# Fitting a helical minibinder to a cupin surface

How can a small helical protein grip a surface where charges, aromatic rings and exposed backbone lie side by side? Covering nonpolar groups releases water, but any polar group buried along with them needs a new partner. That is the problem posed by this site, a patch of loops and strands on a cupin type-2 domain-containing protein from Verrucomicrobiota.

Target sequence: MDIVNIDQAEPFRTKDGSEIRELLAHRNSSIRSQSLAEARIPIGGSTMEHYHTKAEEIYYITHGTGRMKIGQAERDVRPGDAIAIPPGQAHKLWNTGEELLRLLCCCAPAYEHDDTIITELGQA

Starting binder, 64 residues: SKEEERALIRMIENVFAVFAELRKQADSEEEKARLLEIQNEILNILYDRLMAARRQRWRASQAQ

Predicted starting complex, target first:
């Protein structure tokens, strides 16, 4: 039985600059068709703008508040919001709140690092 | 191993730090874009190694 508690998941920084805790994916479990991770974005931070060539993604905000951009649309987001991100759609998430922004990321098919294409020029 | 994974995670962080500094010193947007491309190529190698190490540890935990 593959059970991962987030407190035991060791984080790493992913291509968009956010801190990722993989929960379940094909590389640490028997799951093959989808993946689940938690992303954390510090106060004043954001992801780099990016899209996925194959995967559709759901963000689910668990803590904090932010601003989400998909294509040209922007919306404020808060805990309990679920955000649908189709493949090929460039998106960016800013932490606009006063606490760590935490969200779940579901991908189908499962997340692959080479499926992520950064569209934002690297700004310090 | 866990030690290998932690080393790879440190290498990933170091790549981000080095390339952020290189981009601050870049003279053009074209150079900044090229540096990001190189950063992402290096990161893909490190992510592949990290995921392979994690997969191997998971497979070992499934052995009877």
């Amino acid at each position: 039985m593959d059970i991962v508690n987030i407190d035991q998941a060791e984080p790493f920084r992913t291509k968009d600059g956010s801190e990722i805790r993989e929960l379940l994916a094909h590389r640490n479990s028997s799951i093959r068709s989808q993946s689940l991770a938690e992303a954390r974005i510090p106060i004043g931070g954001s992801t780099m703008e990016h899209y996925h060539t194959k995967a559709e993604e759901i963000y689910y905000i668990t803590h904090g508040t932010g601003r989400m951009k998909i294509g040209q649309a922007e919306r404020d987001v808060r805990p309990g919001d679920a955000i649908a991100i189709p493949p090929g759609q460039a998106h960016k998430l800013w932490n606009t709140g006063e606490e760590l922004l935490r969200l779940l990321c579901c991908c189908a098919p499962a997340y692959e690092h080479d499926d992520t294409i950064i569209t934002e020029l690297g700004q310090a | 191993s866990k030690e290998e994974e932690r080393a790879l995670i440190r290498m990933i962080e170091n790549v981000f730090a080095v390339f952020a500094e290189l981009r601050k010193q870049a003279d053009s947007e074209e150079e900044k874009a090229r540096l990001l491309e190189i950063q992402n190529e290096i990161l893909n190698i490190l992510y592949d190694r990290l995921m392979a190490a994690r997969r191997q540890r998971w497979r070992a935990s499934q052995a009877q």

All structures and binding outcomes here are predictions from modeled interfaces, not measurements. Each trial mutates the best design so far, called the incumbent, and is compared with it. Mutations are always in the binder, which meets the target with two helices.

## Trial 1: R6Q/N44F

What happens when R6, in the first helix, becomes glutamine and N44, in the second, becomes phenylalanine? R6 forms a salt bridge with target E10, and N44 hydrogen-bonds to target K15.

Prediction: The pair is computed to be strongly unfavorable, and the starting design stays. The variant cannot be placed reliably on the target, so its contacts are unknown. Lost polar pairing or the bulk of the ring could be responsible, and this trial cannot separate the mutations.

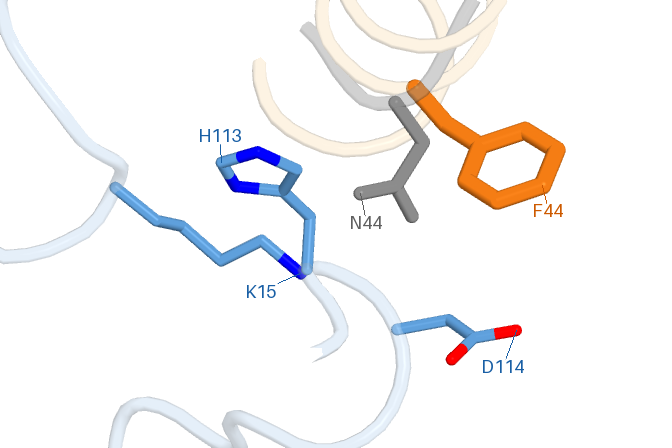
N44F, overlaid on the earlier design's pose near target K15, H113 and D114, with the old side chain gray, the new one orange and target residues blue. Each close-up shows one of several predicted models, with close polar atoms joined by dashes; some don't hold up in repeat predictions, and the text doesn't count them.

## Trial 2: M51L

How does branched leucine compare with flexible methionine? M51, in the second helix, rests against target F12, E22 and R27.

Prediction: The swap is predicted to be neutral and is not kept. Leucine touches only target R27, while binder E13 and N44 settle against target R13 and D114, respectively. These gains may offset the loss, or methionine's extra contacts may be worth little.

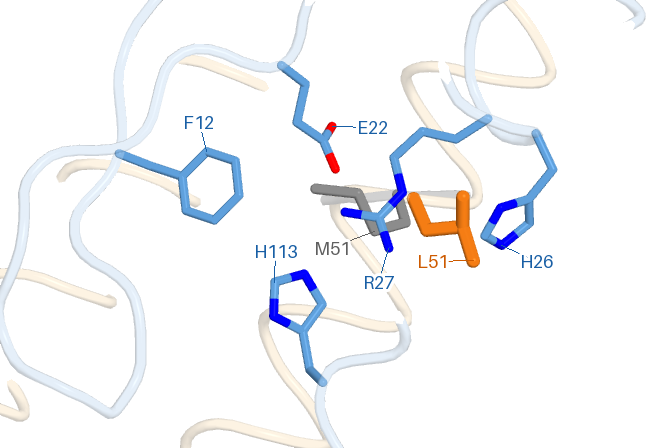
M51L with target F12, E22, H26, R27 and H113.

## Trial 3: F16L/L50Q

What follows from a smaller side chain at 16 and a polar one at 50? F16, in the first helix, covers target R13, T14, K15 and G17, while L50, in the second, leans on target F12.

Prediction: The variant ranks lower and is discarded. Its position on the target is uncertain. Both mutations reduce nonpolar surface at the interface, a plausible cost that cannot be assigned to either from this trial.

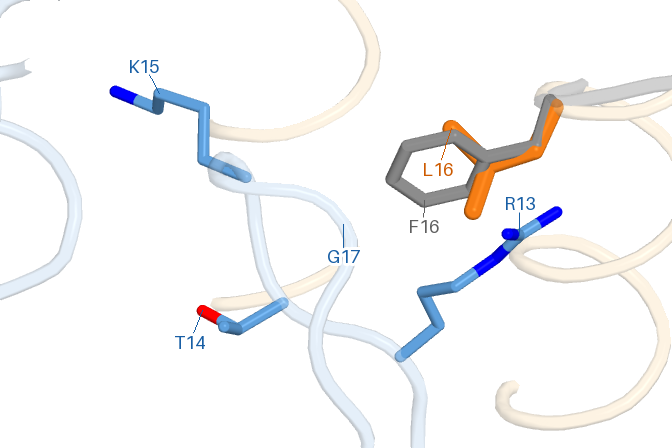
F16L, overlaid on the earlier design's pose, with target R13, T14, K15 and G17.

## Trial 4: N44D

What does a negative charge do at position 44? Aspartate has nearly the same shape as N44, which hydrogen-bonds to target K15.

Prediction: N44D is predicted to be beneficial and becomes the incumbent. D44 forms a salt bridge with target K15 and lies against target H113. Binder D48 gains a hydrogen bond to that histidine, although M51 loses touch with target E22. The likely advantage is a charge that complements the lysine without adding bulk.

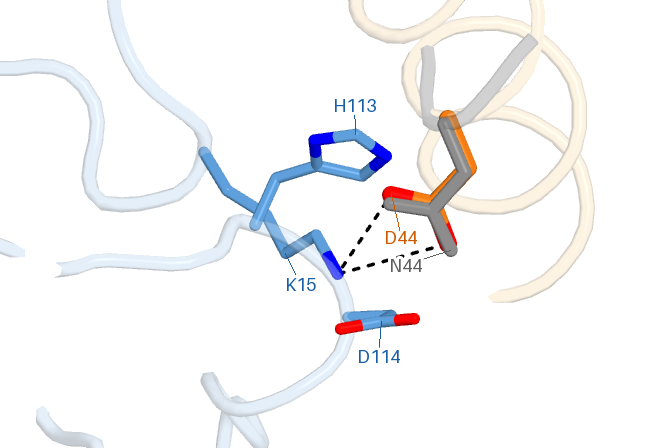
N44D with target K15, H113 and D114.

## Trial 5: F16L

How does leucine at 16 fare on its own? In the incumbent, F16 lies across target R13, K15 and G17.

Prediction: It is computed to be unfavorable, so F16 stays. Leucine reaches only target R13, and a contact gained between binder L36 and target I118 does not compensate. A broad ring probably covers this stretch better, particularly at glycine, where the backbone is exposed.

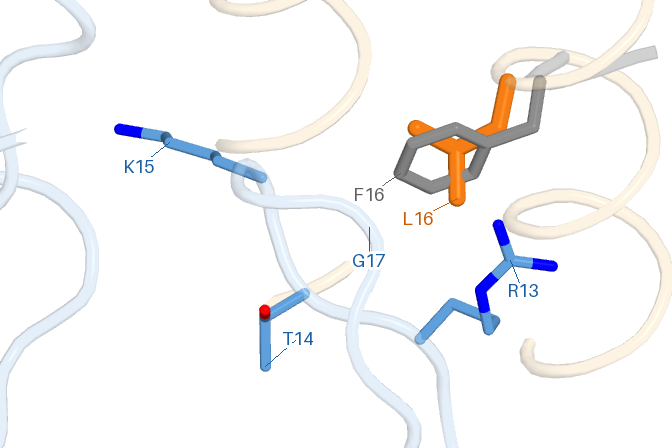
F16L with target R13, T14, K15 and G17.

## Trial 6: M51F

What about a ring at position 51? M51 currently touches target F12 and R27.

Prediction: M51F ranks higher and joins N44D in the incumbent. Phenylalanine keeps both contacts and extends to target H113. Its rigid, flat face seems to suit a site bordered by rings and an arginine, filling space that methionine leaves open.

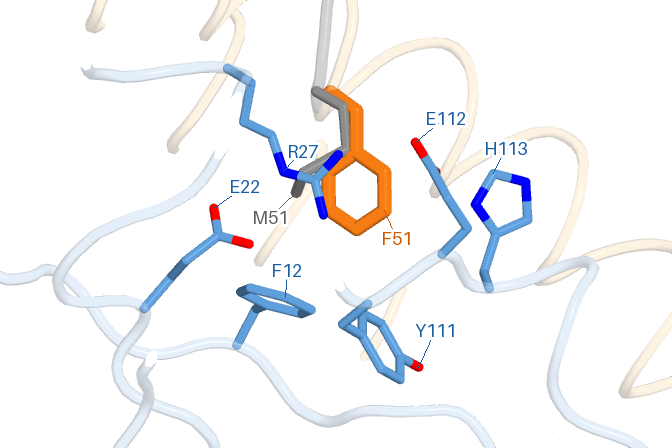
M51F with target F12, E22, R27, Y111, E112 and H113.

## Trial 7: R34Y

Does it matter whether position 34 is charged or aromatic? R34, in the second helix, has no persistent contact with the target.

Prediction: The ranking is essentially unchanged, and R34 remains. Tyrosine finds no lasting partner either, suggesting that this position lies outside the interface.

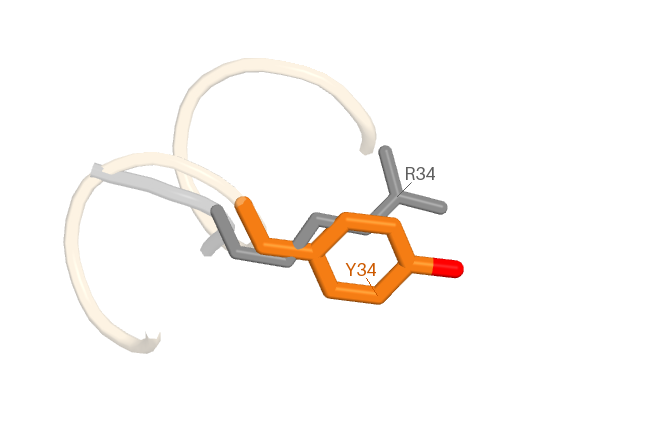
R34Y, with no target residue close enough to be drawn.

## Trial 8: D44Q

Can a longer, uncharged side chain serve at 44? D44 pairs with target K15 and rests against target H113.

Prediction: D44Q is predicted to be strongly deleterious and is dropped. Glutamine only grazes target K15, H113 and D114, and binder F16 loses a contact with target T14. Binder R55 also moves away from the like charge of target R27, but this brings no rescue. Since uncharged asparagine can hydrogen-bond to the lysine, glutamine's extra length probably matters along with the lost charge.

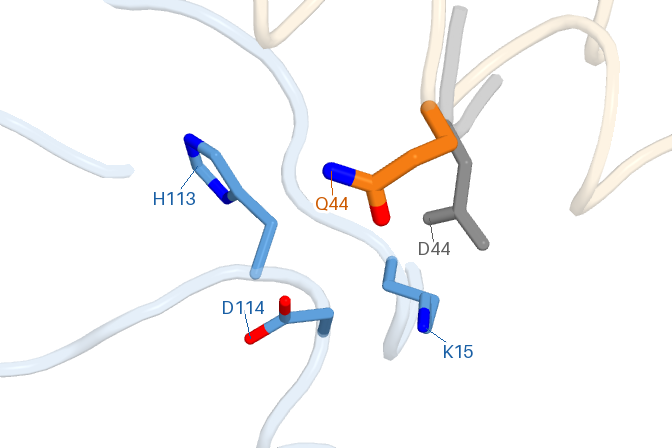
D44Q with target K15, H113 and D114.

## Trial 9: I9W

What does a much larger side chain do at position 9? I9, in the first helix, sits against target E10 and F12.

Prediction: The design ranks far lower, and I9 stays. Tryptophan still touches target F12 and hydrogen-bonds to the backbone of target P11. However, binder R54 loses its salt bridge with target E22, and F16 loses target T14. The bulky ring may shift the binder enough to cost more than its new bond earns.

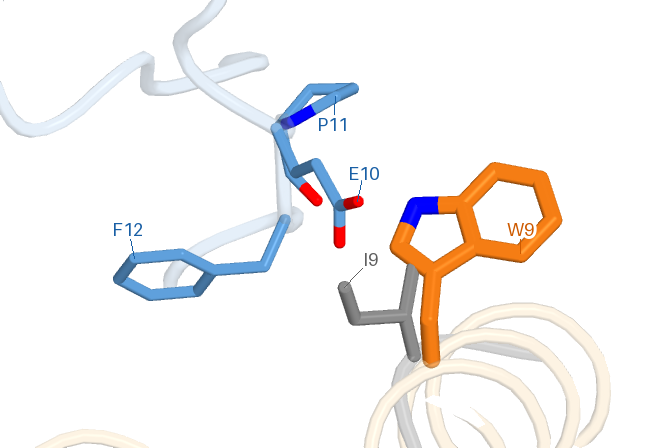
I9W with target E10, P11 and F12.

## Trial 10: R6S

How does a small hydroxyl compare with a long cation? R6 lies along target E10 and forms a salt bridge with it.

Prediction: R6S is predicted to be neutral and is not adopted. Serine hydrogen-bonds to the same glutamate, apparently an adequate substitute. This points to N44F as the likelier culprit in trial 1, although glutamine at 6 has not been tried alone.

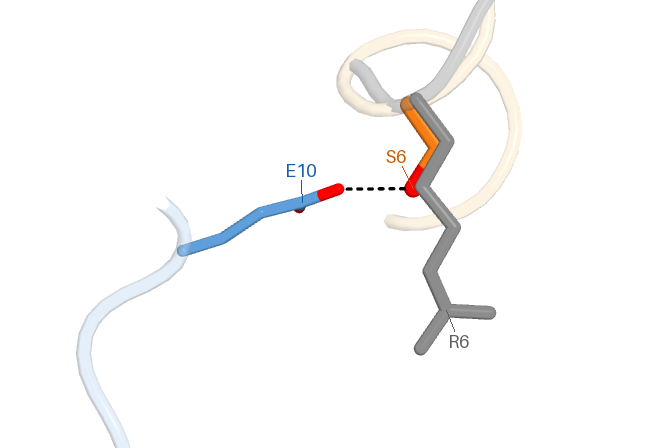
R6S with target E10.

## Trial 11: F51L

How does leucine fare at 51 when the residue it replaces is phenylalanine? F51 contacts target F12, R27 and H113.

Prediction: The change is computed to be unfavorable, leaving F51 in place. Only the contact with target R27 survives, and binder F16 again loses target T14. This agrees with trials 2 and 6: leucine and methionine rank alike, and the ring's advantage probably comes from reaching target F12 and H113 together.

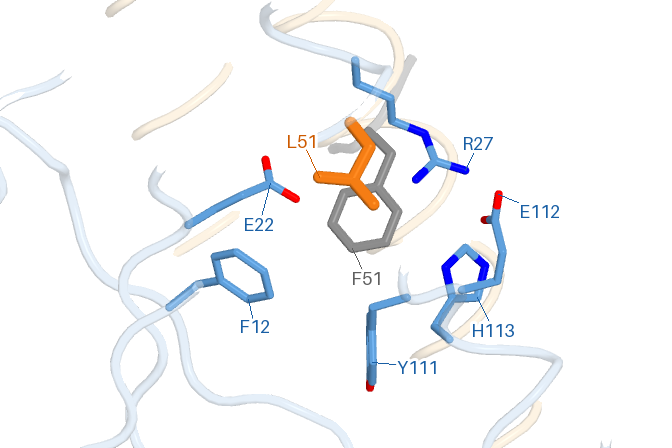
F51L with target F12, E22, R27, Y111, E112 and H113.

## Trial 12: Y47N

What happens if position 47 stays polar but gives up its ring? Y47, in the second helix, contacts target F12 through K15 as well as H113, and hydrogen-bonds to the backbone of target R13 and K15.

Prediction: Y47N ranks far lower and is rejected. Asparagine touches and hydrogen-bonds to target H113 but no longer reaches the strand. Binder D44 and D48 lose their hold on the histidine, and F16 loses target T14. New contacts, binder L43 with target K15 and F51 with target Y111, do not make up for this. Tyrosine appears to be an anchor, filling space while carrying a hydroxyl to the target's backbone.

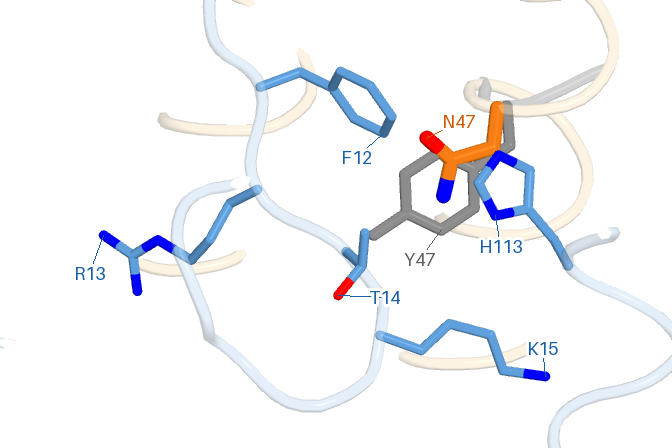
Y47N with target F12, R13, T14, K15 and H113.

## Trial 13: A33V/F51W

What comes of enlarging two residues in the second helix? A33 just brushes target L121, and F51 meets target F12, R27 and H113.

Prediction: Together they are predicted to be deleterious, and neither is kept. Valine sits against target L121, tryptophan adds target Y111 and E112 to the existing contacts, and binder D44 gains a hydrogen bond to target H113. These contacts do not explain the decline, and either mutation could be its source.

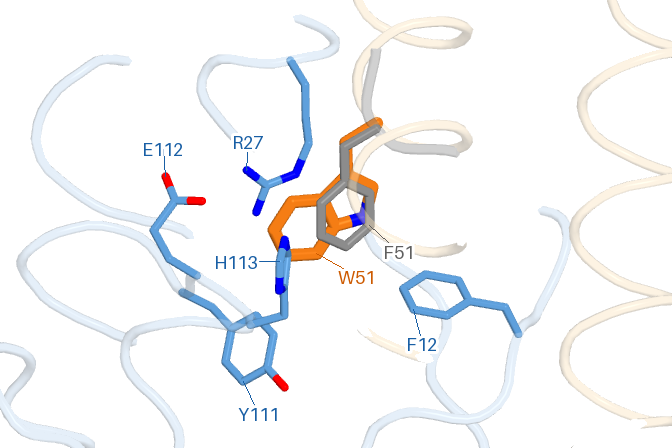
F51W with target F12, R27, Y111, E112 and H113.

## Trial 14: W58H

How does a smaller ring behave near the end of the second helix? W58 lies against target N28 and S29, and hydrogen-bonds to target D2 and the backbone of N28.

Prediction: The two designs rank about the same, so W58 stays. Histidine rests on target R27 and N28 without either hydrogen bond, and binder F16 loses target T14. Those interactions seem to contribute little, so the T14 contact is also a weak explanation for the earlier declines.

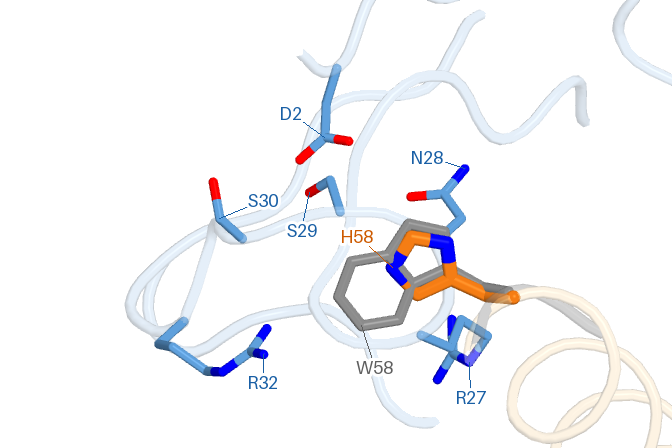
W58H with target D2, R27, N28, S29, S30 and R32.

## Trial 15: D48Y/Q62N

What is the effect of a ring at 48 and a shorter amide at 62? In the second helix, D48 hydrogen-bonds to target H113, while Q62 only skims target D2.

Prediction: The combination is computed to be unfavorable and is set aside. Tyrosine scarcely meets the histidine, N62 has no regular partner, and binder F16 loses target T14. The missing hydrogen bond at 48 is a plausible cause, though neither mutation is isolated.

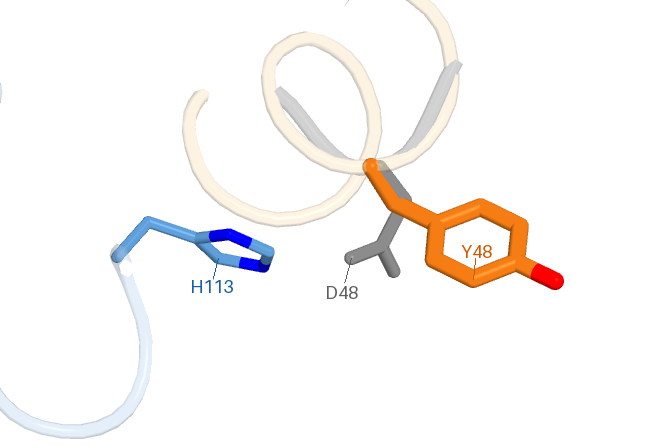
D48Y with target H113.

## Trial 16: I12Y/F51V

What if the first helix gains a ring and the second loses one? Binder I12 touches target R13, and F51 touches target F12, R27 and H113.

Prediction: The variant ranks far lower, and the incumbent stands. No trustworthy binding arrangement emerges. Valine may be too small at 51, consistent with trial 11, but tyrosine could also crowd the target's strand.

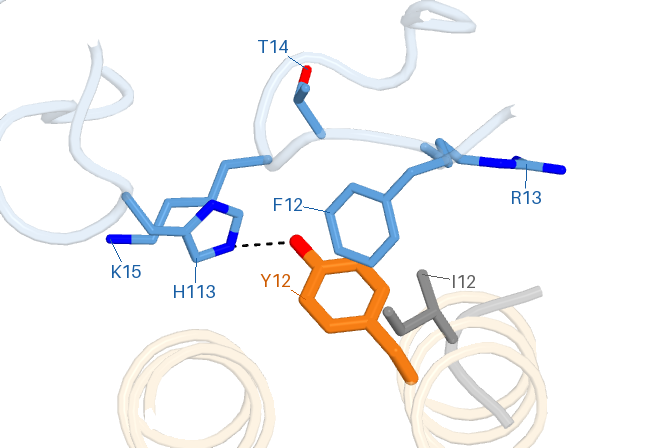
I12Y with target F12, R13, T14, K15 and H113.

## Trial 17: E37R/N40L

What results from reversing the charge at 37 and making 40 nonpolar? Both are in the second helix, where E37 has no stable target contact and N40 rests against target K15.

Prediction: The pair is predicted to be beneficial and enters the incumbent. L40 lies against target I118, while R37 only lightly meets target Q123. Binder L36 gains a contact with target E120, and F51 with target Y111. Nonpolar contact between leucine and isoleucine is a reasonable explanation, but the charge reversal may also contribute.

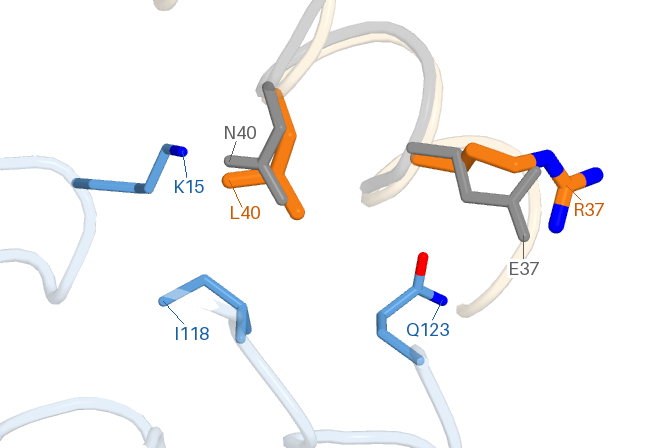
N40L and E37R with target K15, I118 and Q123.

## The resulting design

The best design carries E37R/N40L/N44D/M51F. It ranks far higher than the start in predicted binding, and its interface is modeled with confidence.

Final sequence: SKEEERALIRMIENVFAVFAELRKQADSEEEKARLLRIQLEILDILYDRLFAARRQRWRASQAQ

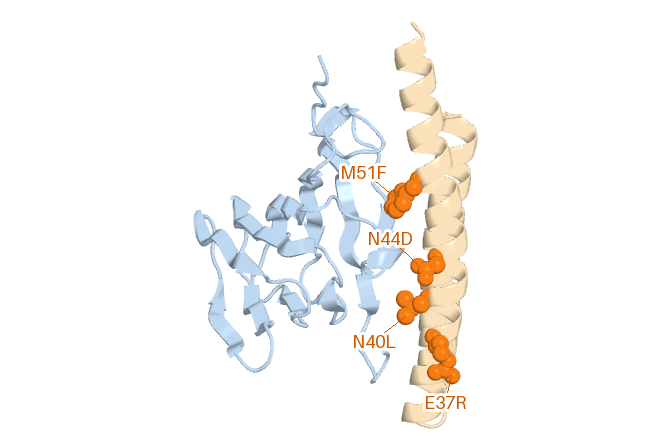
The whole final complex, with the target pale blue, the binder pale orange and the side chains that differ from the start as orange spheres.

## What does this target want from a binder?

The predictions favor an aromatic core with closely fitted polar partners. Binder Y47 joins ring contact to hydrogen bonds with the backbone of target R13 to K15. Phenylalanine at 51 spans target F12, R27, Y111 and H113, and phenylalanine at 16 covers target R13, K15 and G17. Position 44 is best served by a short acid facing target K15.

Less directly, the predictions support keeping D48 beside target H113, L50 against target F12, and the R54 salt bridge with target E22. They also favor L40 near target I118 together with R37. Positions 6, 34 and 58 tolerate the replacements tried.

The changes to avoid are smaller, nonaromatic residues at 16, 47 and 51, glutamine at 44, and tryptophan at 9. Extra bulk and extra contacts do not by themselves improve predicted binding.